# Designing a minibinder against a Pseudonocardia anti-sigma factor antagonist

The target is an anti-sigma factor antagonist from Pseudonocardia.

Target sequence: MLRVETRESRPGVLVLSPRGEVDVSSADVLRDAARGALAASPRCLVVNLTGLTFCGSTGLVVLMDACRDAETAGVRFCTAGGQAIVRRVLEITQLGPVLRHRDSLDDALQELDGEEGPEQPPAVAQ

Starting binder: DDDDRDDKDKEFINKLKFLVRLFVRLVVLFAENKDDKELPKYLGRMLLDVFADAIDEIFKFIKNNEKDD

Predicted structure:
Amino acid sequence: MLRVETRESRPGVLVLSPRGEVDVSSADVLRDAARGALAASPRCLVVNLTGLTFCGSTGLVVLMDACRDAETAGVRFCTAGGQAIVRRVLEITQLGPVLRHRDSLDDALQELDGEEGPEQPPAVAQ
Amino acid sequence: DDDDRDDKDKEFINKLKFLVRLFVRLVVLFAENKDDKELPKYLGRMLLDVFADAIDEIFKFIKNNEKDD
């Protein structure tokens, strides 16, 4: 069973928080929630993966579709958090960069604060 | 007509490519971690989910072709 909570973390920043399992039988719940959030025309949409206990291929497709829909609408998109097994799957599928995945919701929100793209000088590693 | 079909065909092909790539990577990960307690079960569920997803995409593609006939 899957439930999705939507919350406005900051003005124009919506956070979707799915809880439970995303598979073929429940993916439409997440898809509908993402479409609803984008219909509100936010500046940014973050999907907080912390509550997911399973995310199958259908869940990954929903996230990729939501990211694509957000880009088309001019909405910044990223995912955040997640249990270790979910994060391992994102790593091996190479979807972390595609979804702009961040280790935590706080990291995602910090990244969104740079919306006009101020670039920090590269750190000198030496 | 053809432009609309091309867009739907491209989206279908891209989703199938993704599912095939995911399937192969899951199989490789399963082989690399066969001694893990949790990972093989999780990957087995994902493989079943990949098949269900692919079946759904194929049926959607067939439905779209019926419209054009």

Every structure and binding outcome here is a model's prediction, and none comes from an experiment.

## Candidate 1

The starting binder is the first template, the design to beat. Changing its arginine 21 to lysine, methionine 46 to glutamine and aspartate 56 to alanine is predicted to be damaging. The model cannot place this candidate reliably on the target. Of the replaced residues, only Met46 makes substantial contact, lying against target Phe54, Gly56 and Val89, so losing its nonpolar side chain is the likeliest cause.

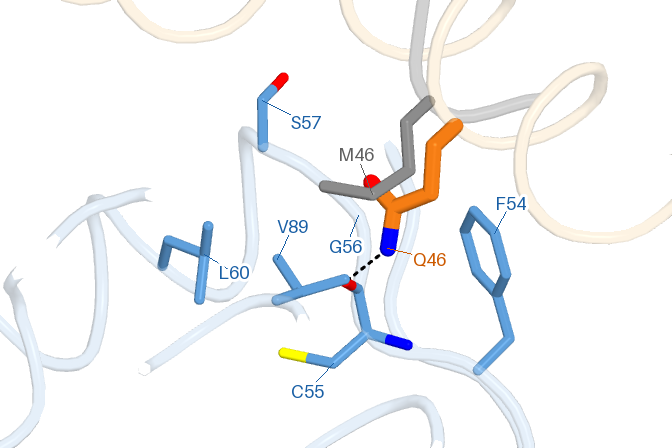
Binder methionine 46 (gray) to glutamine (orange), with target residues in blue, including Phe54, Gly56 and Val89. Each close-up shows one of several predicted models, with close polar atoms joined by dashes; the description keeps to bonds found in a majority of the models.

## Candidate 2

With lysine 15 to glutamate and aspartate 49 to asparagine, the binder underperforms in silico. Its placement becomes uncertain. The template's Asp49 hydrogen-bonds to the backbone of target Val24, Ser57 and Thr58. Backbone NH groups suit a carboxylate, and a neutral amide may serve them less well. Glu15 could also be repelled by target Asp65.

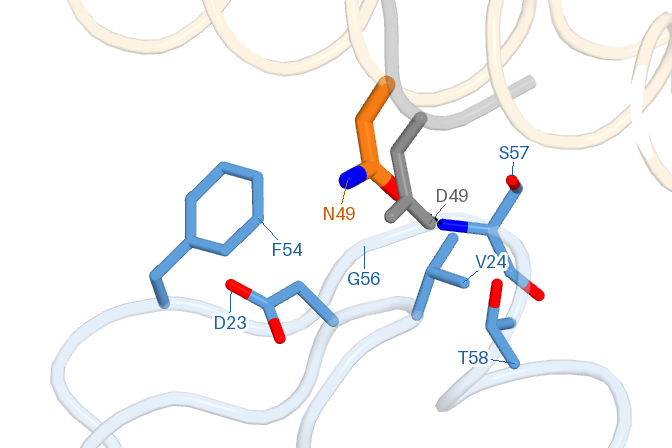
Binder aspartate 49 to asparagine, beside target Val24, Ser57 and Thr58.

## Candidate 3

A single substitution, tyrosine 42 to tryptophan, is predicted to be damaging. Binder Tyr42 rests against target Phe54, Ile85 and Val89 and hydrogen-bonds to the Cys55 backbone. No dependable complex emerges with tryptophan, whose double ring may be too large for this site.

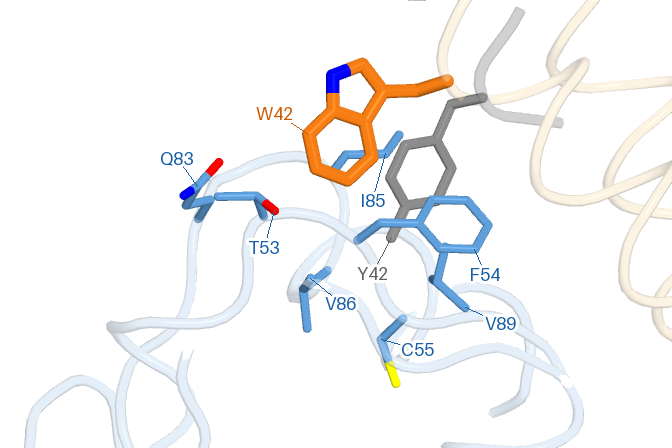
Binder tyrosine 42 to tryptophan, among target Phe54, Cys55, Ile85 and Val89.

## Candidate 4

Changing leucine 39 to arginine gives a candidate that underperforms in silico. The leucine touches target Ile85, whereas the arginine variant has no reliable binding position. A charged group is probably a poor partner for that hydrocarbon surface.

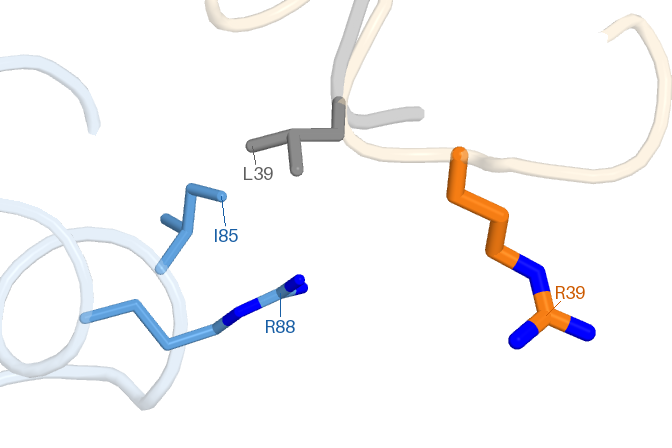
Binder leucine 39 to arginine, overlaid on the template's pose near target Ile85 and Arg88.

## Candidate 5

The substitution of aspartate 53 to alanine is predicted to be advantageous. The aspartate touches target Thr58 without a hydrogen bond, while alanine fits against both Ser57 and Thr58. Removing an unpaired charge from close quarters plausibly helps. Elsewhere, binder Glu11 gains a salt bridge to target Arg68, although binder Lys15 also approaches that positive charge. This candidate becomes the template.

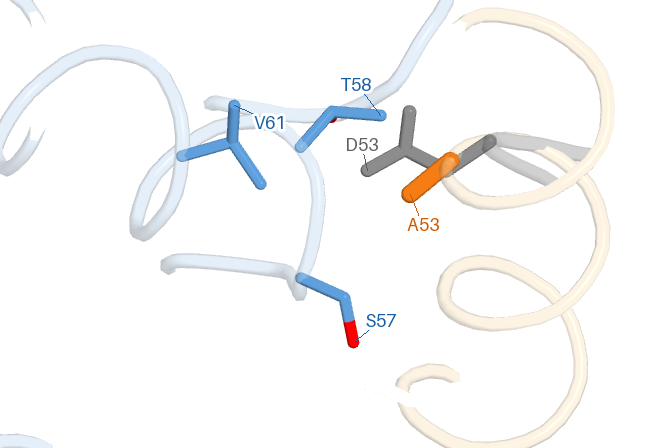
Binder aspartate 53 to alanine, beside target Ser57, Thr58 and Val61.

## Candidate 6

Together, arginine 45 to methionine and aspartate 49 to tyrosine are predicted to be severely damaging. The complex is no longer well defined. Methionine cannot reproduce the salt bridge from binder Arg45 to target Glu21, and a bulky ring seems ill suited to replace the hydrogen bonds of binder Asp49. Either loss could be responsible.

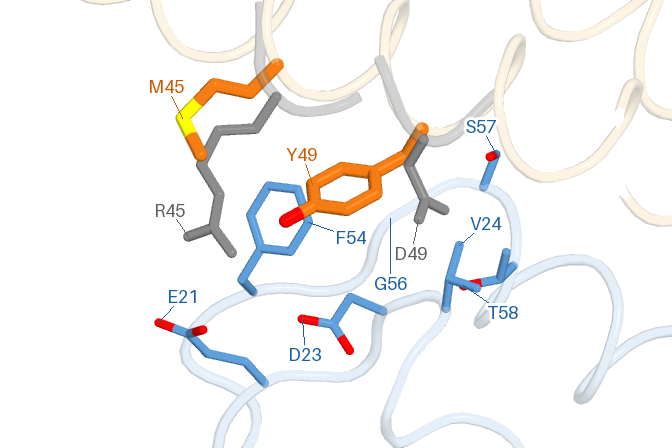
Binder aspartate 49 to tyrosine and arginine 45 to methionine, with target Glu21, Phe54 and Thr58.

## Candidate 7

Leucine 39 to tyrosine, paired with alanine 53 to serine, is predicted to be tolerated, with essentially no change. Binder Tyr39 keeps the contact with target Ile85, suggesting that an uncharged ring can stand in for leucine. Binder Ser53 still touches target Thr58, though no longer Ser57. The template stays as it is.

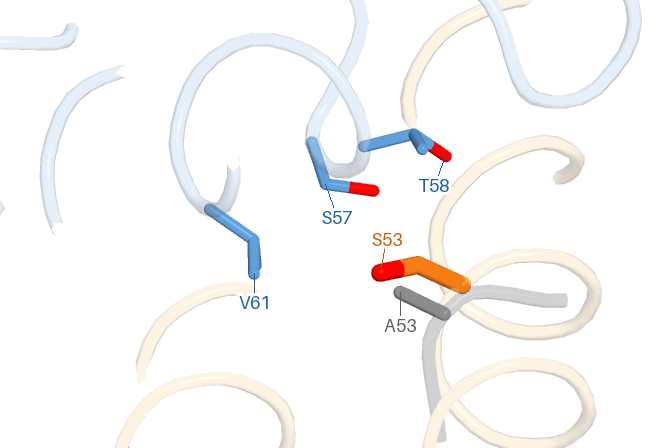
Binder alanine 53 to serine, near target Ser57, Thr58 and Val61.

## Candidate 8

This candidate carries methionine 46 to asparagine, aspartate 49 to phenylalanine and lysine 60 to tryptophan, and it underperforms badly in silico. The model finds no convincing arrangement. Replacing binder Lys60 removes a positive charge near target Arg31, but any relief is probably outweighed: the binder's Phe49 side chain cannot accept the aspartate's hydrogen bonds, and its Asn46 offers little nonpolar surface to target Phe54 and Val89.

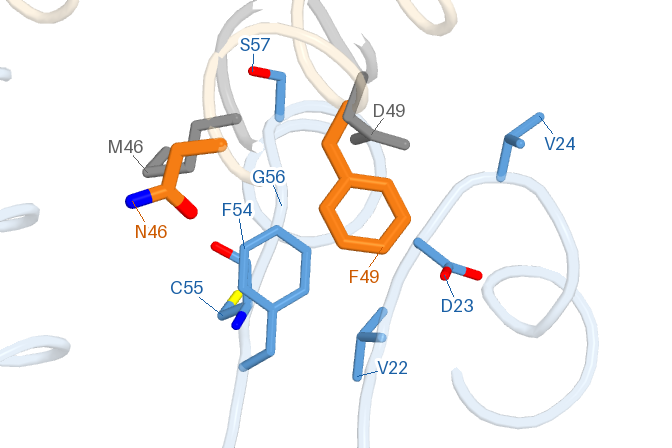
Binder aspartate 49 to phenylalanine and methionine 46 to asparagine, superimposed on the template's pose by target Val24, Phe54 and Gly56.

## Candidate 9

Combining tyrosine 42 to serine with alanine 53 to histidine is predicted to be damaging. Binder His53 adds a hydrogen bond to target Ser57 and reaches Val61. Binder Ser42, however, keeps only target Ile85, giving up Phe54 and the bond to Cys55. The salt bridges from binder Glu11 and Lys15 to target Arg68 and Asp65 also disappear. These losses appear to outweigh the gains.

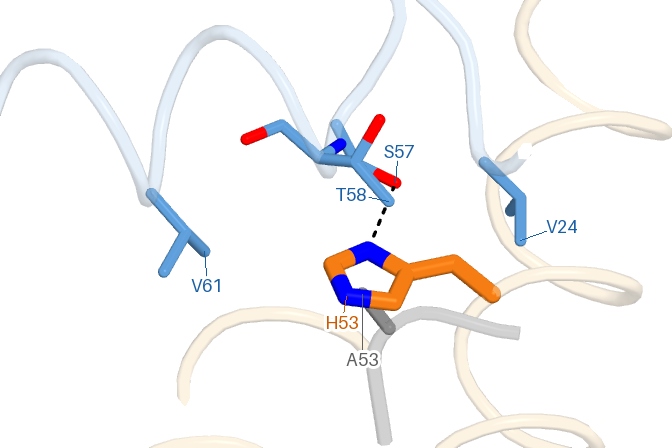
Binder alanine 53 to histidine, with target Ser57, Thr58 and Val61.

## Candidate 10

Three substitutions, leucine 26 to methionine, tyrosine 42 to phenylalanine and valine 50 to asparagine, leave the binder about level with the template in silico. Binder Phe42 contacts target Phe54, Ile85 and Val89, which suggests that the ring matters more than tyrosine's hydroxyl. Binder Asn50 hydrogen-bonds to target Ser57, and binder Met26 grazes target Ile92, but a few contacts elsewhere lapse. None of these substitutions is carried forward.

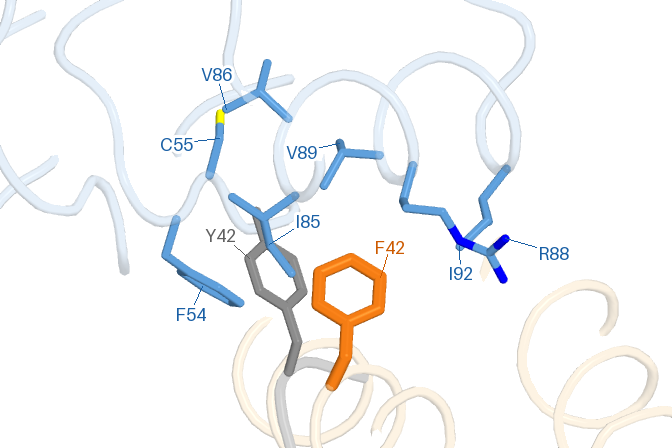
Binder tyrosine 42 to phenylalanine, among target Phe54, Ile85 and Val89.

## Candidate 11

On its own, methionine 46 to glutamine underperforms in silico. The glutamine stays against target Phe54 and Gly56 and gains a hydrogen bond to the Cys55 backbone, but loses Val89 and a backbone bond to Ser57. Binder Leu22 and Leu39 also part from target Ser57 and Ile85, respectively. In this template, the new polar bond apparently does not repay the lost packing.

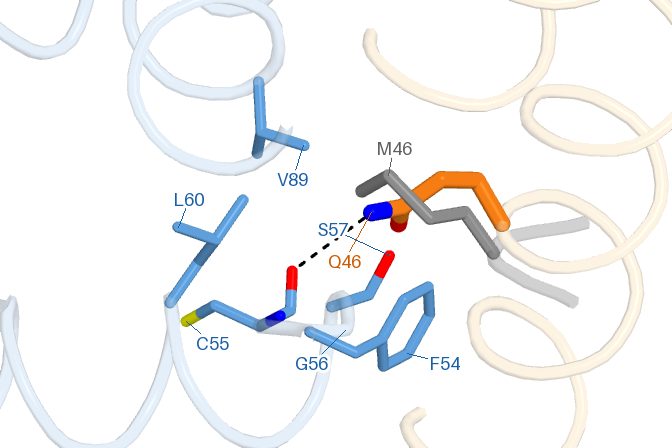
Binder methionine 46 to glutamine, with target Phe54, Cys55, Gly56 and Val89.

## Candidate 12

Heavy damage is predicted for methionine 46 to threonine, aspartate 49 to leucine and alanine 52 to phenylalanine. No trustworthy complex results. Leucine resembles aspartate in shape, but its side chain cannot hydrogen-bond to the target. The binder's shorter Thr46 may also miss target Val89, and its Phe52 may crowd target Val24, where alanine fits.

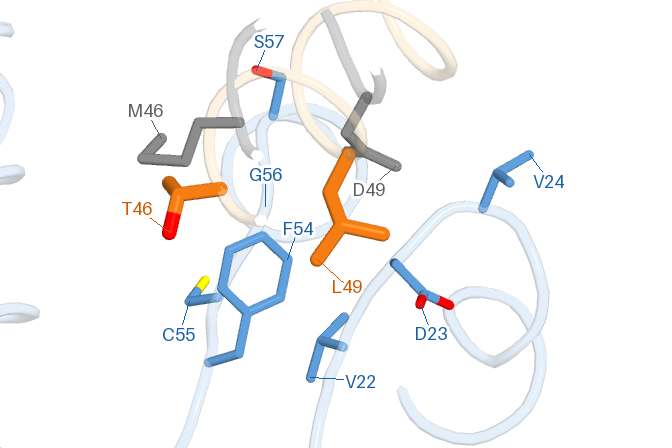
Binder aspartate 49 to leucine and methionine 46 to threonine, laid over the template's pose near target Val24, Phe54 and Gly56.

## Candidate 13

With tyrosine 42 to histidine, arginine 45 to glutamate and alanine 53 to leucine, the candidate falls far below the template in silico. Its position on the target is unresolved. Charge reversal at binder position 45 would turn the attraction to target Glu21 into repulsion. A more polar ring beside target Phe54 and a larger side chain against target Thr58 may add to the cost.

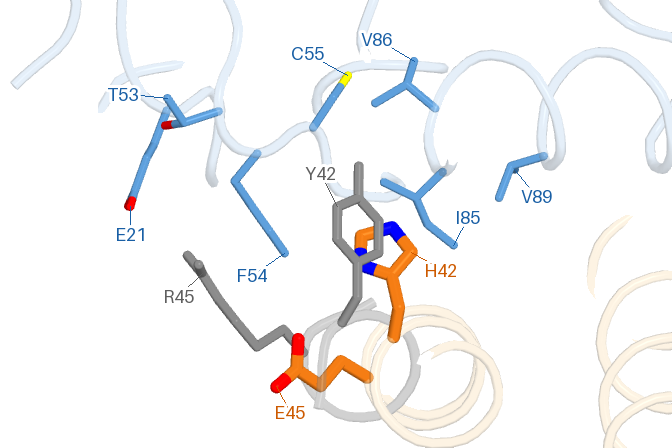
Binder tyrosine 42 to histidine and arginine 45 to glutamate, with target Glu21, Phe54 and Ile85.

## Candidate 14

Leucine 26 to phenylalanine, methionine 46 to glutamine and aspartate 49 to glutamate together outperform the template in silico. Binder Phe26 reaches target Ile92, where leucine has no lasting contact. Binder Glu49 keeps a carboxylate bonded to the backbone of target Val24 and Thr58 and adds contact with Phe54, although it sits near the like charge of Asp23. Binder Gln46 again bonds to the target's Cys55 backbone.

Because the glutamine is damaging alone in candidate 11, its companions probably compensate for it or change how it fits. All three enter the template.

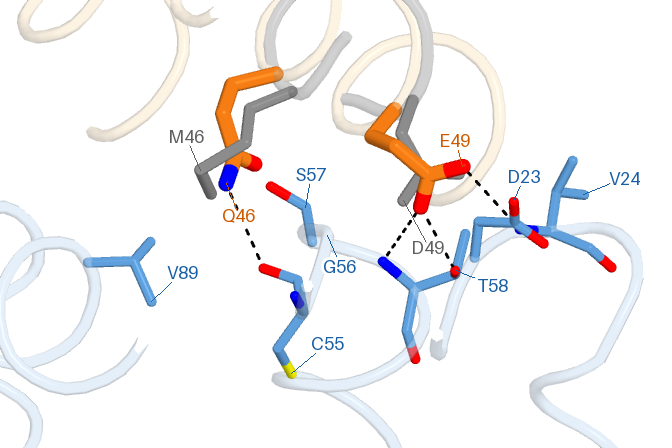
Binder aspartate 49 to glutamate and methionine 46 to glutamine, beside target Asp23, Val24, Cys55 and Thr58.

## Candidate 15

The pairing of leucine 16 to methionine with alanine 53 to asparagine is predicted to be strongly damaging. The model cannot settle on a complex. Binder Leu16 has no regular target contact, so suspicion falls on Asn53, which puts a larger, polar group where alanine meets target Ser57 and Thr58.

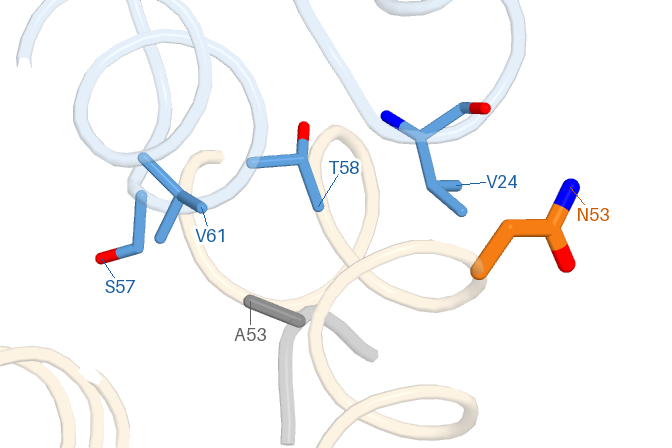
Binder alanine 53 to asparagine, overlaid on the template's pose at target Ser57 and Thr58.

## Candidate 16

Valine 50 to isoleucine with alanine 53 to asparagine underperforms by a wide margin in silico. Placement is again unreliable. Binder Val50 only brushes target Ser57, and enlarging it could cause crowding, but the asparagine shared with candidate 15 is the simpler explanation.

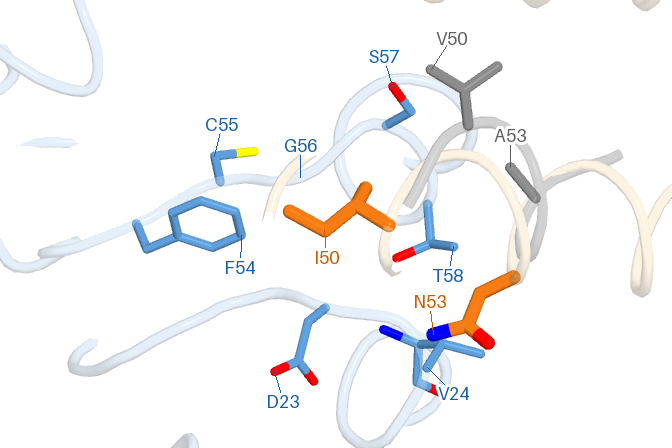
Binder alanine 53 to asparagine and valine 50 to isoleucine, superimposed on the template's pose near target Gly56, Ser57 and Thr58.

## Candidate 17

Changing glutamate 11 to proline and leucine 22 to alanine is predicted to be highly advantageous. Binder Pro11 still touches target Arg68 but forms no salt bridge, and binder Ala22 retains only slight contact with target Thr93. Meanwhile, binder Phe18 gains target Leu60 and Thr93, and binder Lys15 settles against target Asp65.

The smaller residue at position 22 may let the binder's first helix sit more snugly, but the contacts do not fully explain so large a gain, and neither substitution is tested alone. Both join the template.

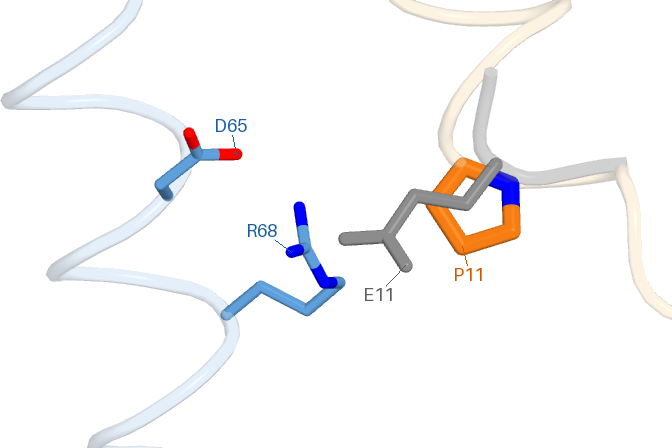
Binder glutamate 11 to proline, near target Asp65 and Arg68.

## Candidate 18

Proline 11 to aspartate, combined with alanine 53 to asparagine, is predicted to be very damaging. Aspartate could in principle pair with target Arg68, yet no credible complex forms. Binder Asn53 again accompanies a steep decline, so this result says little about position 11.

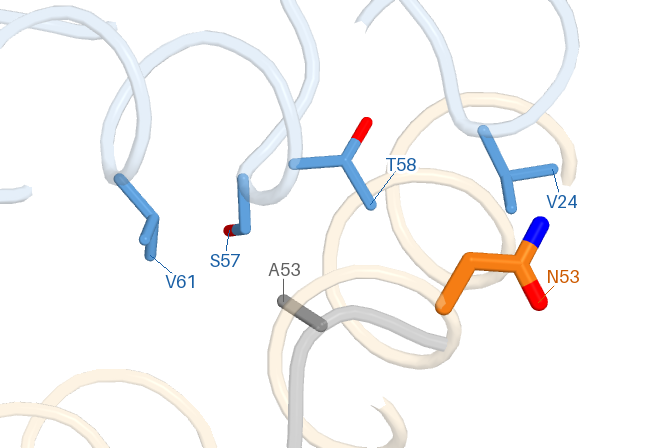
Binder alanine 53 to asparagine, laid over the template's pose beside target Ser57, Thr58 and Val61.

## The final design

Candidate 17 is the best design overall, far outperforming the starting binder in silico with a confidently modelled interface. It carries Pro11, Ala22, Phe26, Gln46, Glu49 and Ala53.

Final sequence: DDDDRDDKDKPFINKLKFLVRAFVRFVVLFAENKDDKELPKYLGRQLLEVFAAAIDEIFKFIKNNEKDD

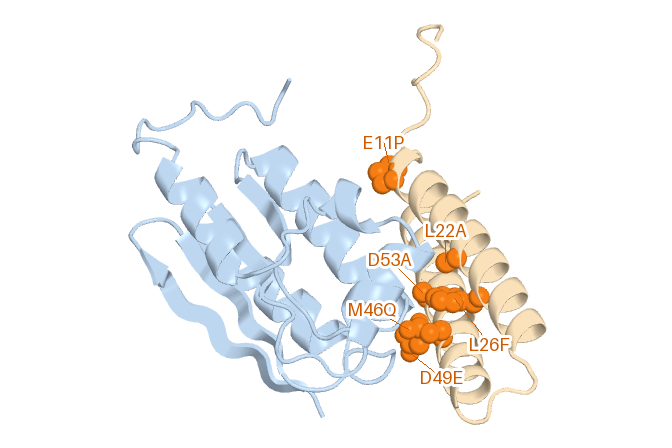
The whole final complex, with the target pale blue, the binder pale orange and the side chains that differ from the start as orange spheres.

## What the predictions favor

On the binder's first helix, the predictions favor hydrophobic coverage. Phe18 meets target Leu60, Met64, Thr93 and Leu95, while Phe26 covers target Val89, Ile92 and Thr93. Binder Lys15 pairs with target Asp65, and binder Arg25 hydrogen-bonds to target Gln94 and the Ile92 backbone. Proline at 11 and alanine at 22 are favored as a pair.

On the second helix, they favor a carboxylate at 49 for the target backbone at Val24 and Thr58, and arginine at 45 for target Glu21 and Asp23. Position 42 suits tyrosine or phenylalanine against target Phe54 and Ile85. Position 53 suits a small, uncharged residue, with alanine supported by a single substitution. At 46, methionine beats glutamine in isolation, and glutamine appears in an improved design only alongside Phe26 and Glu49.

The clearest substitutions to avoid are tryptophan at binder position 42 and arginine at 39, each predicted to be damaging alone. Evidence from combined substitutions also argues against losing the charge at 45 or 49, placing serine or histidine at 42, and enlarging 53 beyond serine, especially to asparagine.